# Fitting a minibinder to the strands and loops of a STAS domain

How can a small protein cover a surface that is partly greasy and partly polar? This site, on a STAS domain-containing protein from Flavobacterium, has strands bearing hydrophobic and aromatic side chains, bordered by glycines, polar residues and acids. A binder must fit the nonpolar groups while compensating any polar ones it takes away from water.

The target sequence: MAIQITYNGGVYEINGLLNSQNGESLKNHFETLMIHSNAMVLSLNKVLDIDCNAANILSDLHKKADLCDILFYIIGRENKKVQELFNVLNYHDILL

The starting design, a 92-residue minibinder: NKRKLSDKDVQALINAFMAQSSLDYVGKYMAAIIKRIPKKEIDFEALAKILNKLKKKYSLDELIGKIKEYIGDDDEEAKEVLEELKKLLEKN

A model of the two together, with the target as the first chain:
Amino acid sequence: MAIQITYNGGVYEINGLLNSQNGESLKNHFETLMIHSNAMVLSLNKVLDIDCNAANILSDLHKKADLCDILFYIIGRENKKVQELFNVLNYHDILL
Amino acid sequence: NKRKLSDKDVQALINAFMAQSSLDYVGKYMAAIIKRIPKKEIDFEALAKILNKLKKKYSLDELIGKIKEYIGDDDEEAKEVLEELKKLLEKN
Repeated sequence: MAIQITYNGGVYEINGLLNSQNGESLKNHFETLMIHSNAMVLSLNKVLDIDCNAANILSDLHKKADLCDILFYIIGRENKKVQELFNVLNYHDILL
Repeated sequence: NKRKLSDKDVQALINAFMAQSSLDYVGKYMAAIIKRIPKKEIDFEALAKILNKLKKKYSLDELIGKIKEYIGDDDEEAKEVLEELKKLLEKN
């Protein structure tokens, strides 16, 4: 497991390698946190690498937040690997 | 009791918007918030606080103008929300 989550100024910063193995656990974690918040912000700017499965998992999390009327934003446009992958997958509307 | 933004929620949104590289994205995402939340559920004081922080980077006219651009002409409820926010920001 090669990710670390830090909480800084209201933003959950994801560090490390984000893949399908840890992406599902991350999704379950944030789904639990959504019960207690009306807004949530994740940052992928410090993610070292991300694969398609993890991106799909984050898209599913975003859809879940929309269904629960939670303002959910993912910061990642300054991370070239995230931006390129989300653009290829047509997920660029999710990124801030 | 719905859509009330805590101080933690407000700070998270401030940080997200201040990190944006352009006014265009700020306007797009602020407009999305305004259009998504029914007017009666909107936390106007929280949104005004966010916009007041953004005034460190942009003038009020720039912010309102860009948000209005993304709201469009066909969403009367969103235009009413933006006008009320503008009034709150002008009083401060």

All structures and changes in binding here are computed rather than measured. Each variant makes substitutions in the binder and is compared with the running best, from which it is built.

## 1. K8N

What is the predicted effect of K8N on binding? None. Binder position 8, in helix 1, trades a long, positive side chain for a short, neutral amide. Neither version can be placed reliably on the target, so there are no contacts to compare. The starting design remains the running best.

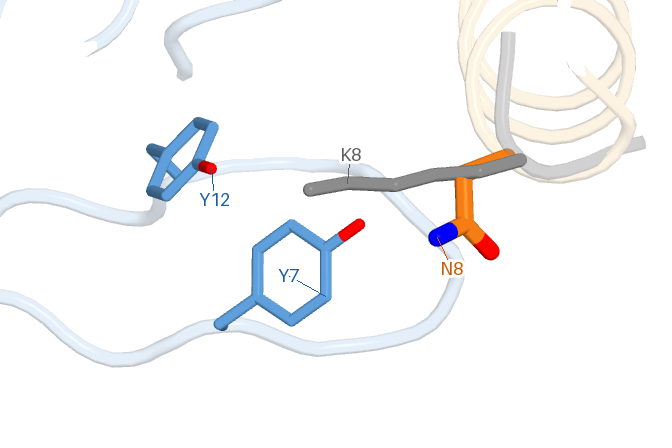
K8N near target Y7 and Y12, with the old side chain in gray, the new one in orange and target residues in blue. In every panel, a dashed line is a polar contact in that particular model; the text follows the consensus of the predictions, so the two can differ.

## 2. K4I/Q20F

Does K4I/Q20F enhance predicted binding? No, it reduces it, and the pair is dropped. Two polar loop residues of the binder become hydrophobic, but the binding geometry is uncertain before and after, leaving the decline unexplained.

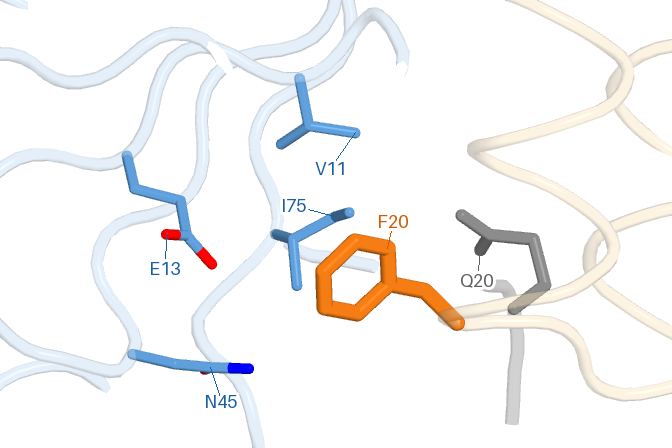
Q20F near target V11, E13, N45 and I75, with the old binder laid onto the new pose.

## 3. R3F/D9E

Does R3F/D9E outperform the running best? Yes, it is predicted to bind better, and both substitutions carry forward. The binder now takes up a defined position. Its loop residue F3 rests against target N38 and L71, while E9 in helix 1 touches target A39 and hydrogen-bonds to the backbone of N38.

An aromatic ring is a natural partner for leucine, and glutamate reaches farther than aspartate. Either could help, but this variant cannot separate them.

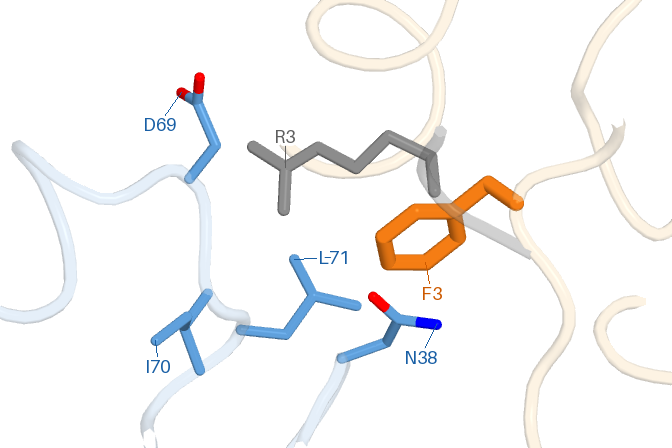
R3F beside target N38, D69, I70 and L71.

## 4. L5I/K8R

What is the call on L5I/K8R: keep, cut or indifferent? Cut; predicted binding worsens. In the running best, binder loop residue L5 meets target N38, and binder K8 lies against target Y7. The variant no longer docks convincingly. Both substitutions preserve chemical class, which suggests that shape matters at one or both positions.

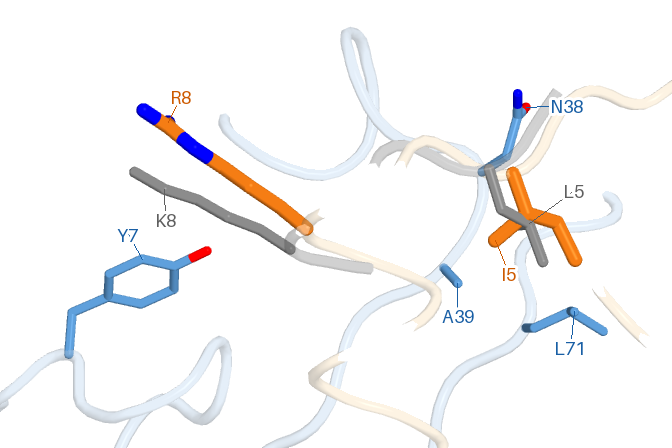
L5I/K8R with target Y7, N38, A39 and L71.

## 5. A16Q

Does A16Q raise predicted binding? It doesn't; it lowers it sharply, so alanine stays. Binder A16, in helix 1, nestles against V41 and I75 on the target's strands. With glutamine there, no reliable arrangement emerges. A longer, polar side chain probably fits poorly on this hydrophobic patch, where its amide would lose water and get little in return.

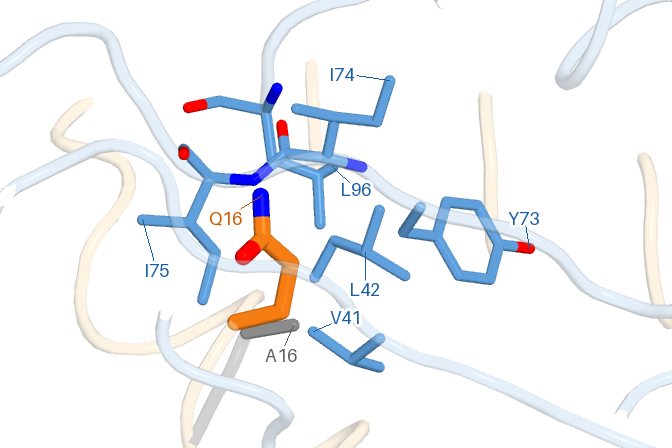
A16Q laid onto the earlier design's pose, with target V41, L42, Y73, I74, I75 and L96.

## 6. L13I

Does L13I tighten or loosen the modelled complex? Neither; it is about the same. Both isomers reach from the binder's helix 1 to target A39 and Y73, so this position seems to tolerate different branching when size and hydrophobicity are preserved. The running best keeps leucine.

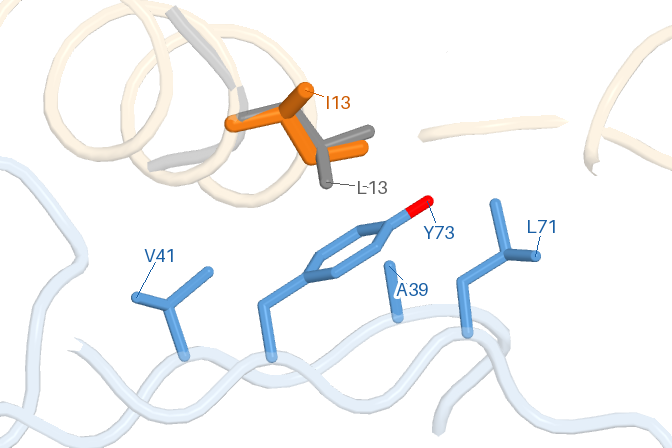
L13I beside target A39, V41, L71 and Y73.

## 7. Q11Y/K28Y

Which word describes the predicted effect of Q11Y/K28Y? Decline. Beforehand, binder Q11 in helix 1 sits against target G9, and binder K28 in helix 2 only grazes target D93. With the tyrosines, the binder's placement becomes uncertain. A ring may crowd the glycine loop, or the lysine's charge may be missed, but the cause is unresolved. Neither substitution is kept.

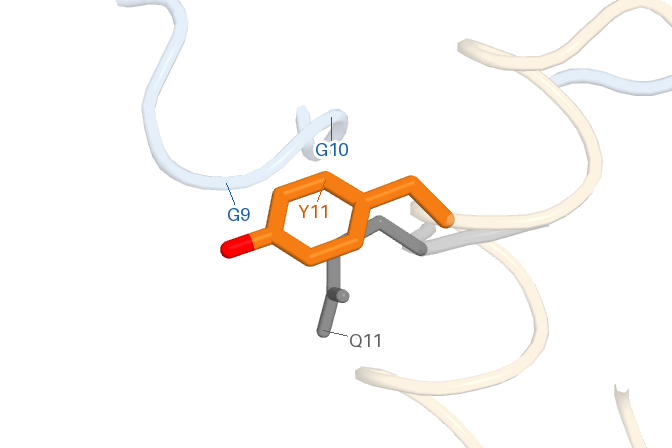
Q11Y beside target G9 and G10.

## 8. E9D/A12H

Is E9D/A12H expected to enhance binding? No, predicted binding falls greatly, and the variant is discarded. In the running best, binder E9 bonds to the backbone of target N38 and touches A39, while binder A12, a turn along helix 1, fits against target G10 and V41.

The variant has no dependable binding geometry. Aspartate may be too short for the hydrogen bond, histidine may be too large for the space, or both.

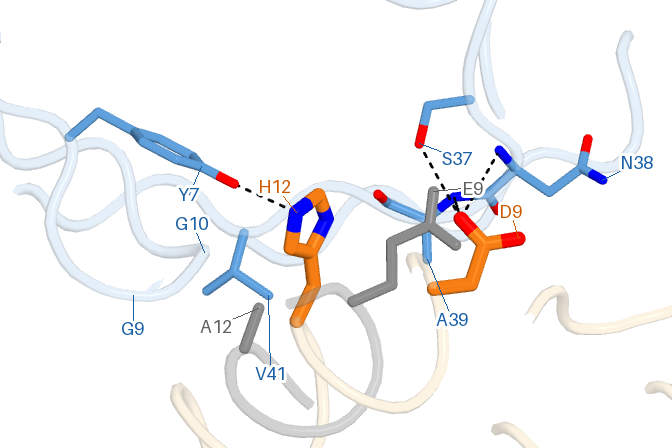
E9D/A12H with target Y7, G9, G10, S37, N38, A39 and V41.

## 9. L13V/I33M

Does L13V/I33M beat the running best at predicted binding? No, it underperforms and is set aside. At binder position 13, valine keeps leucine's contact with target Y73 but loses A39. In helix 2, M33 meets target L71 as I33 does.

Elsewhere, binder R36 loses its salt bridge to target D69, although binder Q20 and R36 gain hydrogen bonds to the target backbone at L96 and I70, respectively. Valine's shorter reach is a plausible cost, but methionine may contribute too.

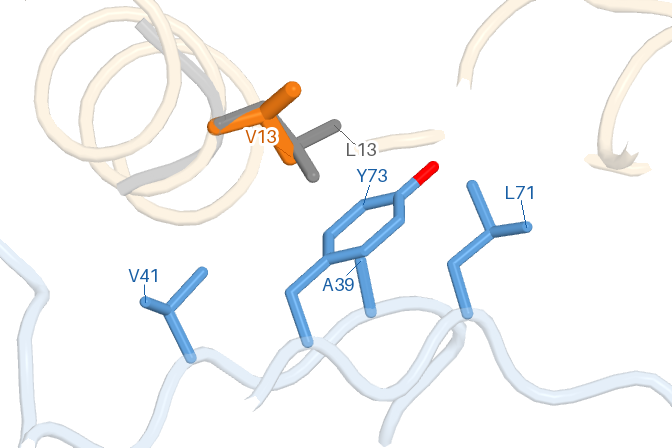
L13V beside target A39, V41, L71 and Y73.

## 10. A12G/Y29R

Keep, cut or indifferent on A12G/Y29R? Keep; predicted binding improves greatly, making this the running best. Binder position 12 gives up alanine's packing against target G10 and V41, and glycine instead forms a backbone-to-backbone hydrogen bond with target G9. Removing the methyl group probably lets the helix approach the loop more closely.

In helix 2, binder R29 retains tyrosine's contact with target Y73 and its hydrogen bond to the D93 backbone, but loses L96. Binder F17 now also reaches target Y73, and binder R36 bonds to the backbone of target I70. This variant alone cannot divide the credit.

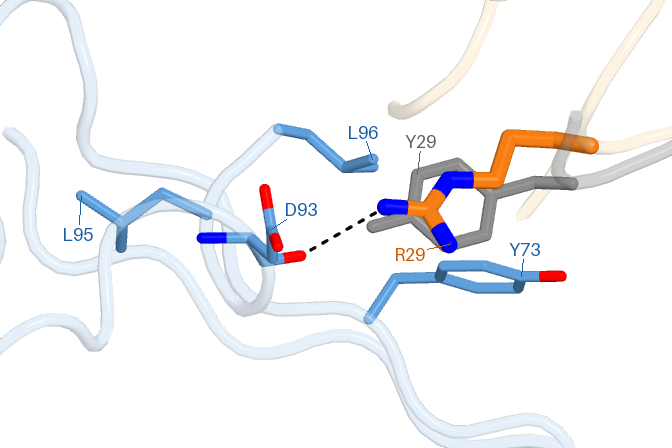
Y29R with target Y73, D93, L95 and L96.

## 11. Y25Q

Does Y25Q raise computed binding? It does, and it carries forward. Binder Y25, in helix 2, only brushes target D93 and L95, and glutamine makes no lasting contact at all. Binder A16 also loses touch with target I75. The contacts do not explain the gain, though a polar side chain may suit a position facing mostly water.

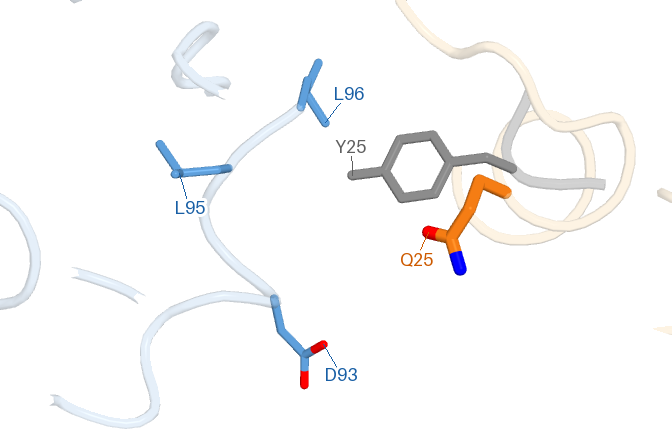
Y25Q near target D93, L95 and L96.

## 12. A19T

In the model, does A19T tighten or loosen the complex? It loosens it considerably, so alanine stays. Binder A19, in helix 1, has no persistent target contact, yet threonine leaves the binder without a well-defined placement. Contacts offer no explanation. Threonine is larger and less favorable in helices, so crowding or a disturbed helix is possible.

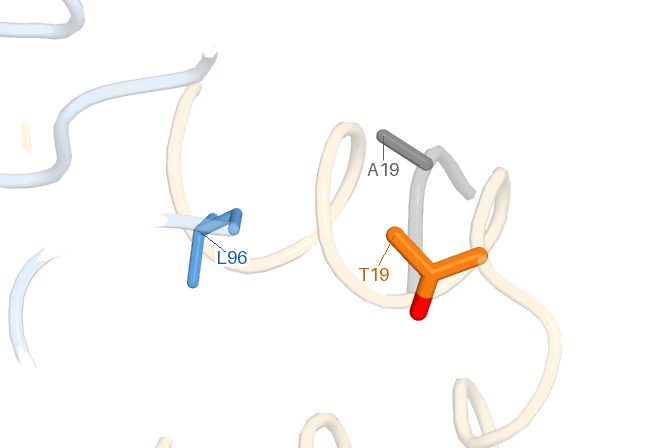
A19T laid onto the earlier design's pose, near target L96.

## 13. K8N/K39A

What change in binding is predicted for K8N/K39A? None. Binder N8 touches target Y7, as lysine does, and the binder's loop position 39 has no regular partner on the target with either side chain. Binder A16 regains target I75 without an evident net benefit. The running best is unchanged.

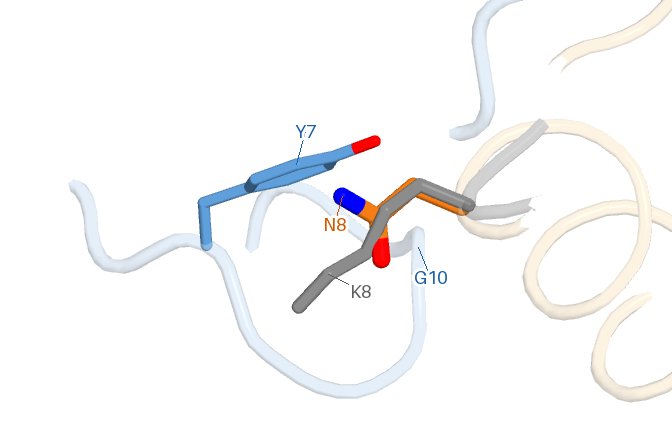
K8N beside target Y7 and G10.

## 14. Q11H/R29Y

Does Q11H/R29Y enhance modelled binding? No, it is essentially unaltered, and neither substitution is adopted. Binder H11 only skims target G9, where glutamine packs against it. Binder R29 currently touches target Y73 and L96; tyrosine does too, but lacks arginine's hydrogen bond to the D93 backbone. Binder A16 and F17 pick up target I75 and L96, respectively.

Restoring tyrosine at no net cost hints that G12 matters more in the earlier A12G/Y29R gain, although Q11H could be masking a loss.

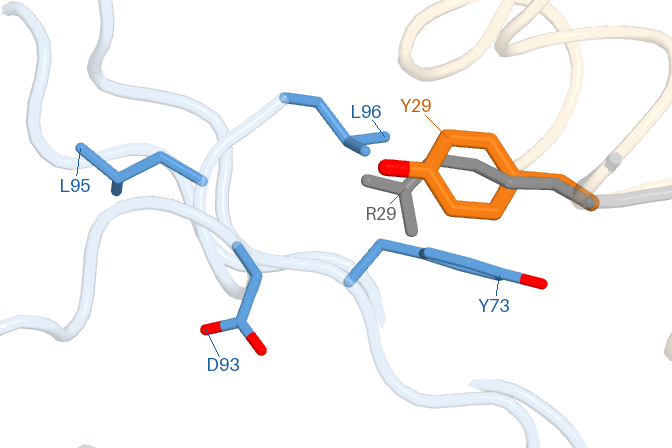
R29Y with target Y73, D93, L95 and L96.

## 15. L5V/A16V

Is L5V/A16V predicted to outperform the running best? Yes, and it takes its place. Binder V5 preserves leucine's contact with target N38. At binder position 16, where alanine touches only target V41, valine reaches V41, Y73 and L96. A modest increase in nonpolar bulk plausibly fills this patch better.

Meanwhile, binder E9 moves its hydrogen bond from the target's N38 backbone to S37, binder R36 gains a salt bridge with target D69, and binder N15 loses its bond to the backbone of target G9.

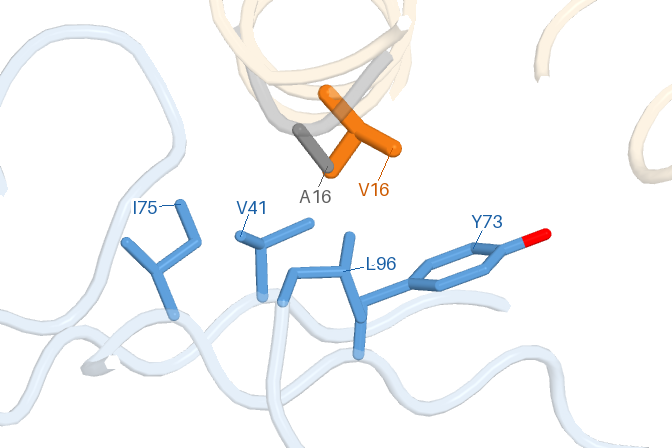
A16V beside target V41, Y73, I75 and L96.

## 16. K8N/L23A

Is K8N/L23A one to keep, cut or shrug at? Cut; predicted binding is much worse. Binder position 8 still meets target Y7, and position 23 in helix 2 has no consistent target contact before or after.

The changes lie elsewhere. Binder E9 and G12 lose their hydrogen bonds to target S37 and G9, and binder N15 leaves target V11. New bonds from binder E9 and N15 to the target backbone at N38 and G9, and contact between binder R29 and target Y73, apparently do not compensate.

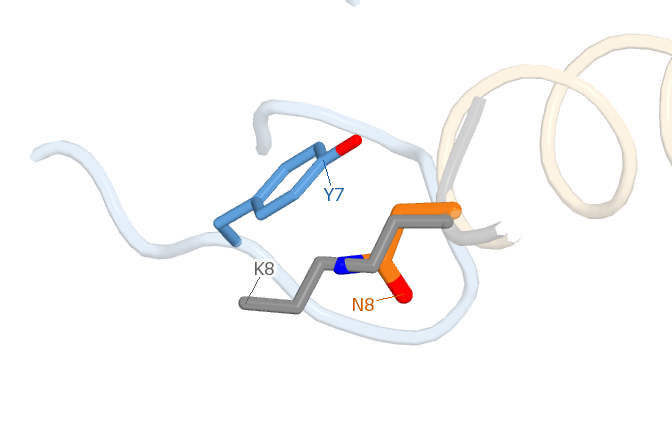
K8N beside target Y7.

## 17. K8N

Does K8N alone raise predicted binding? It doesn't; it lowers it steeply, so lysine stays and L23A is not needed for a large drop. Contact with target Y7 persists, but binder E9, V16 and Q20 lose their respective links to target S37, L96 and I75. Binder N15 gains a bond to the target's G9 backbone, and binder R29 gains target Y73.

The same substitution looks neutral in variants 1 and 13. Its effect thus seems to depend on the surrounding design, perhaps because this particular fit of helix 1 is sensitive to small shifts.

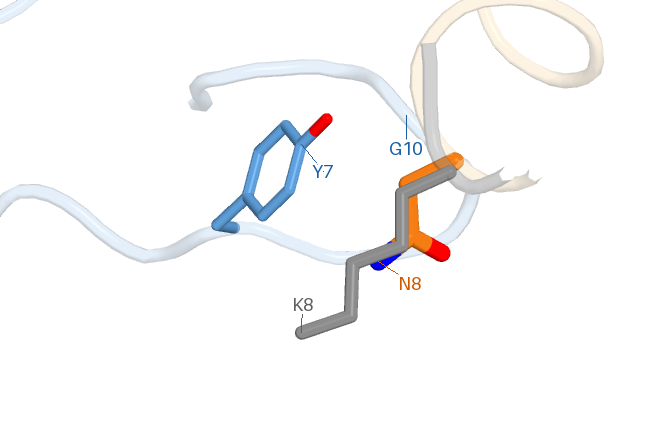
K8N with target Y7 and G10.

## 18. V16A

Does V16A tighten or loosen the computed complex? It loosens it, and valine stays. Binder A16 touches target V41 and Y73 but falls short of L96. Binder Q20 loses target I75, which binder A19 picks up, and binder R36 loses its salt bridge to target D69. Binder E9 switches from target S37 back to the N38 backbone, while binder N15 regains its bond to target G9.

Because V5 remains, this reversal isolates a predicted benefit from valine at position 16.

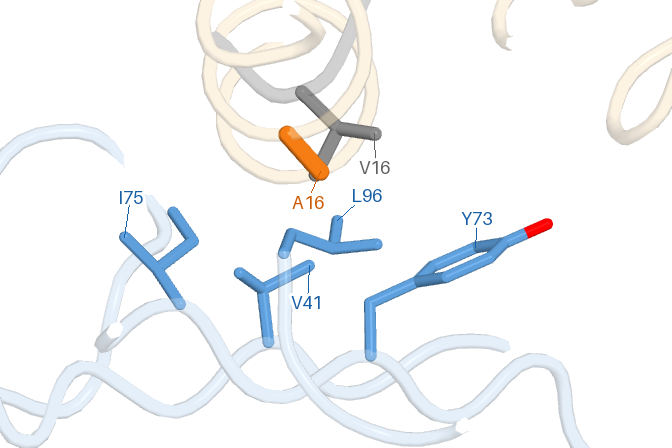
V16A beside target V41, Y73, I75 and L96.

## The overall best design

Variant 15 is the overall best, carrying R3F/L5V/D9E/A12G/A16V/Y25Q/Y29R. It is predicted to bind far better than the start, with a confidently modelled interface.

Its sequence: NKFKVSDKEVQGLINVFMAQSSLDQVGKRMAAIIKRIPKKEIDFEALAKILNKLKKKYSLDELIGKIKEYIGDDDEEAKEVLEELKKLLEKN

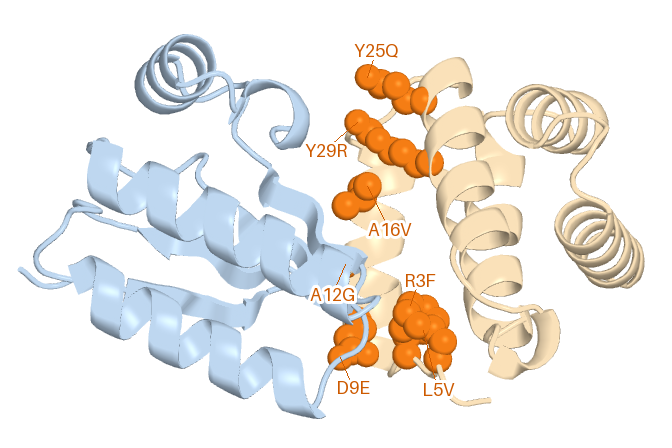
The whole final complex, with the target in pale blue, the binder in pale orange and side chains that differ from the start as orange spheres.

## What this target wants from a binder

The predictions favor a closely fitted helix 1. At binder position 16, a compact hydrophobic residue covers target V41, Y73 and L96, with valine preferred to alanine. Position 13 accepts leucine or isoleucine against target A39 and Y73. Glycine at position 12 allows a backbone hydrogen bond to target G9, glutamate at position 9 reaches the target's S37 and N38 loop, and the final design favors lysine at position 8, beside target Y7.

Around this core, binder F3 and I33 put hydrophobic groups against target L71, while binder K4 and V5 engage target N38. Binder N15 meets target V11, Q20 covers target I75 and L96, and R29 also touches L96. Binder R36 supplies positive charge for target D66 and D69 and bonds to the nearby backbone. These roles are read from the model, without single substitutions to test them.

The predictions argue against glutamine at binder position 16, threonine at 19 and, in the final setting, asparagine at 8, and they prefer glutamine to tyrosine at 25. Bulk at position 12 and shorter side chains at 9 or 13 also look unfavorable, though that evidence comes only from paired substitutions.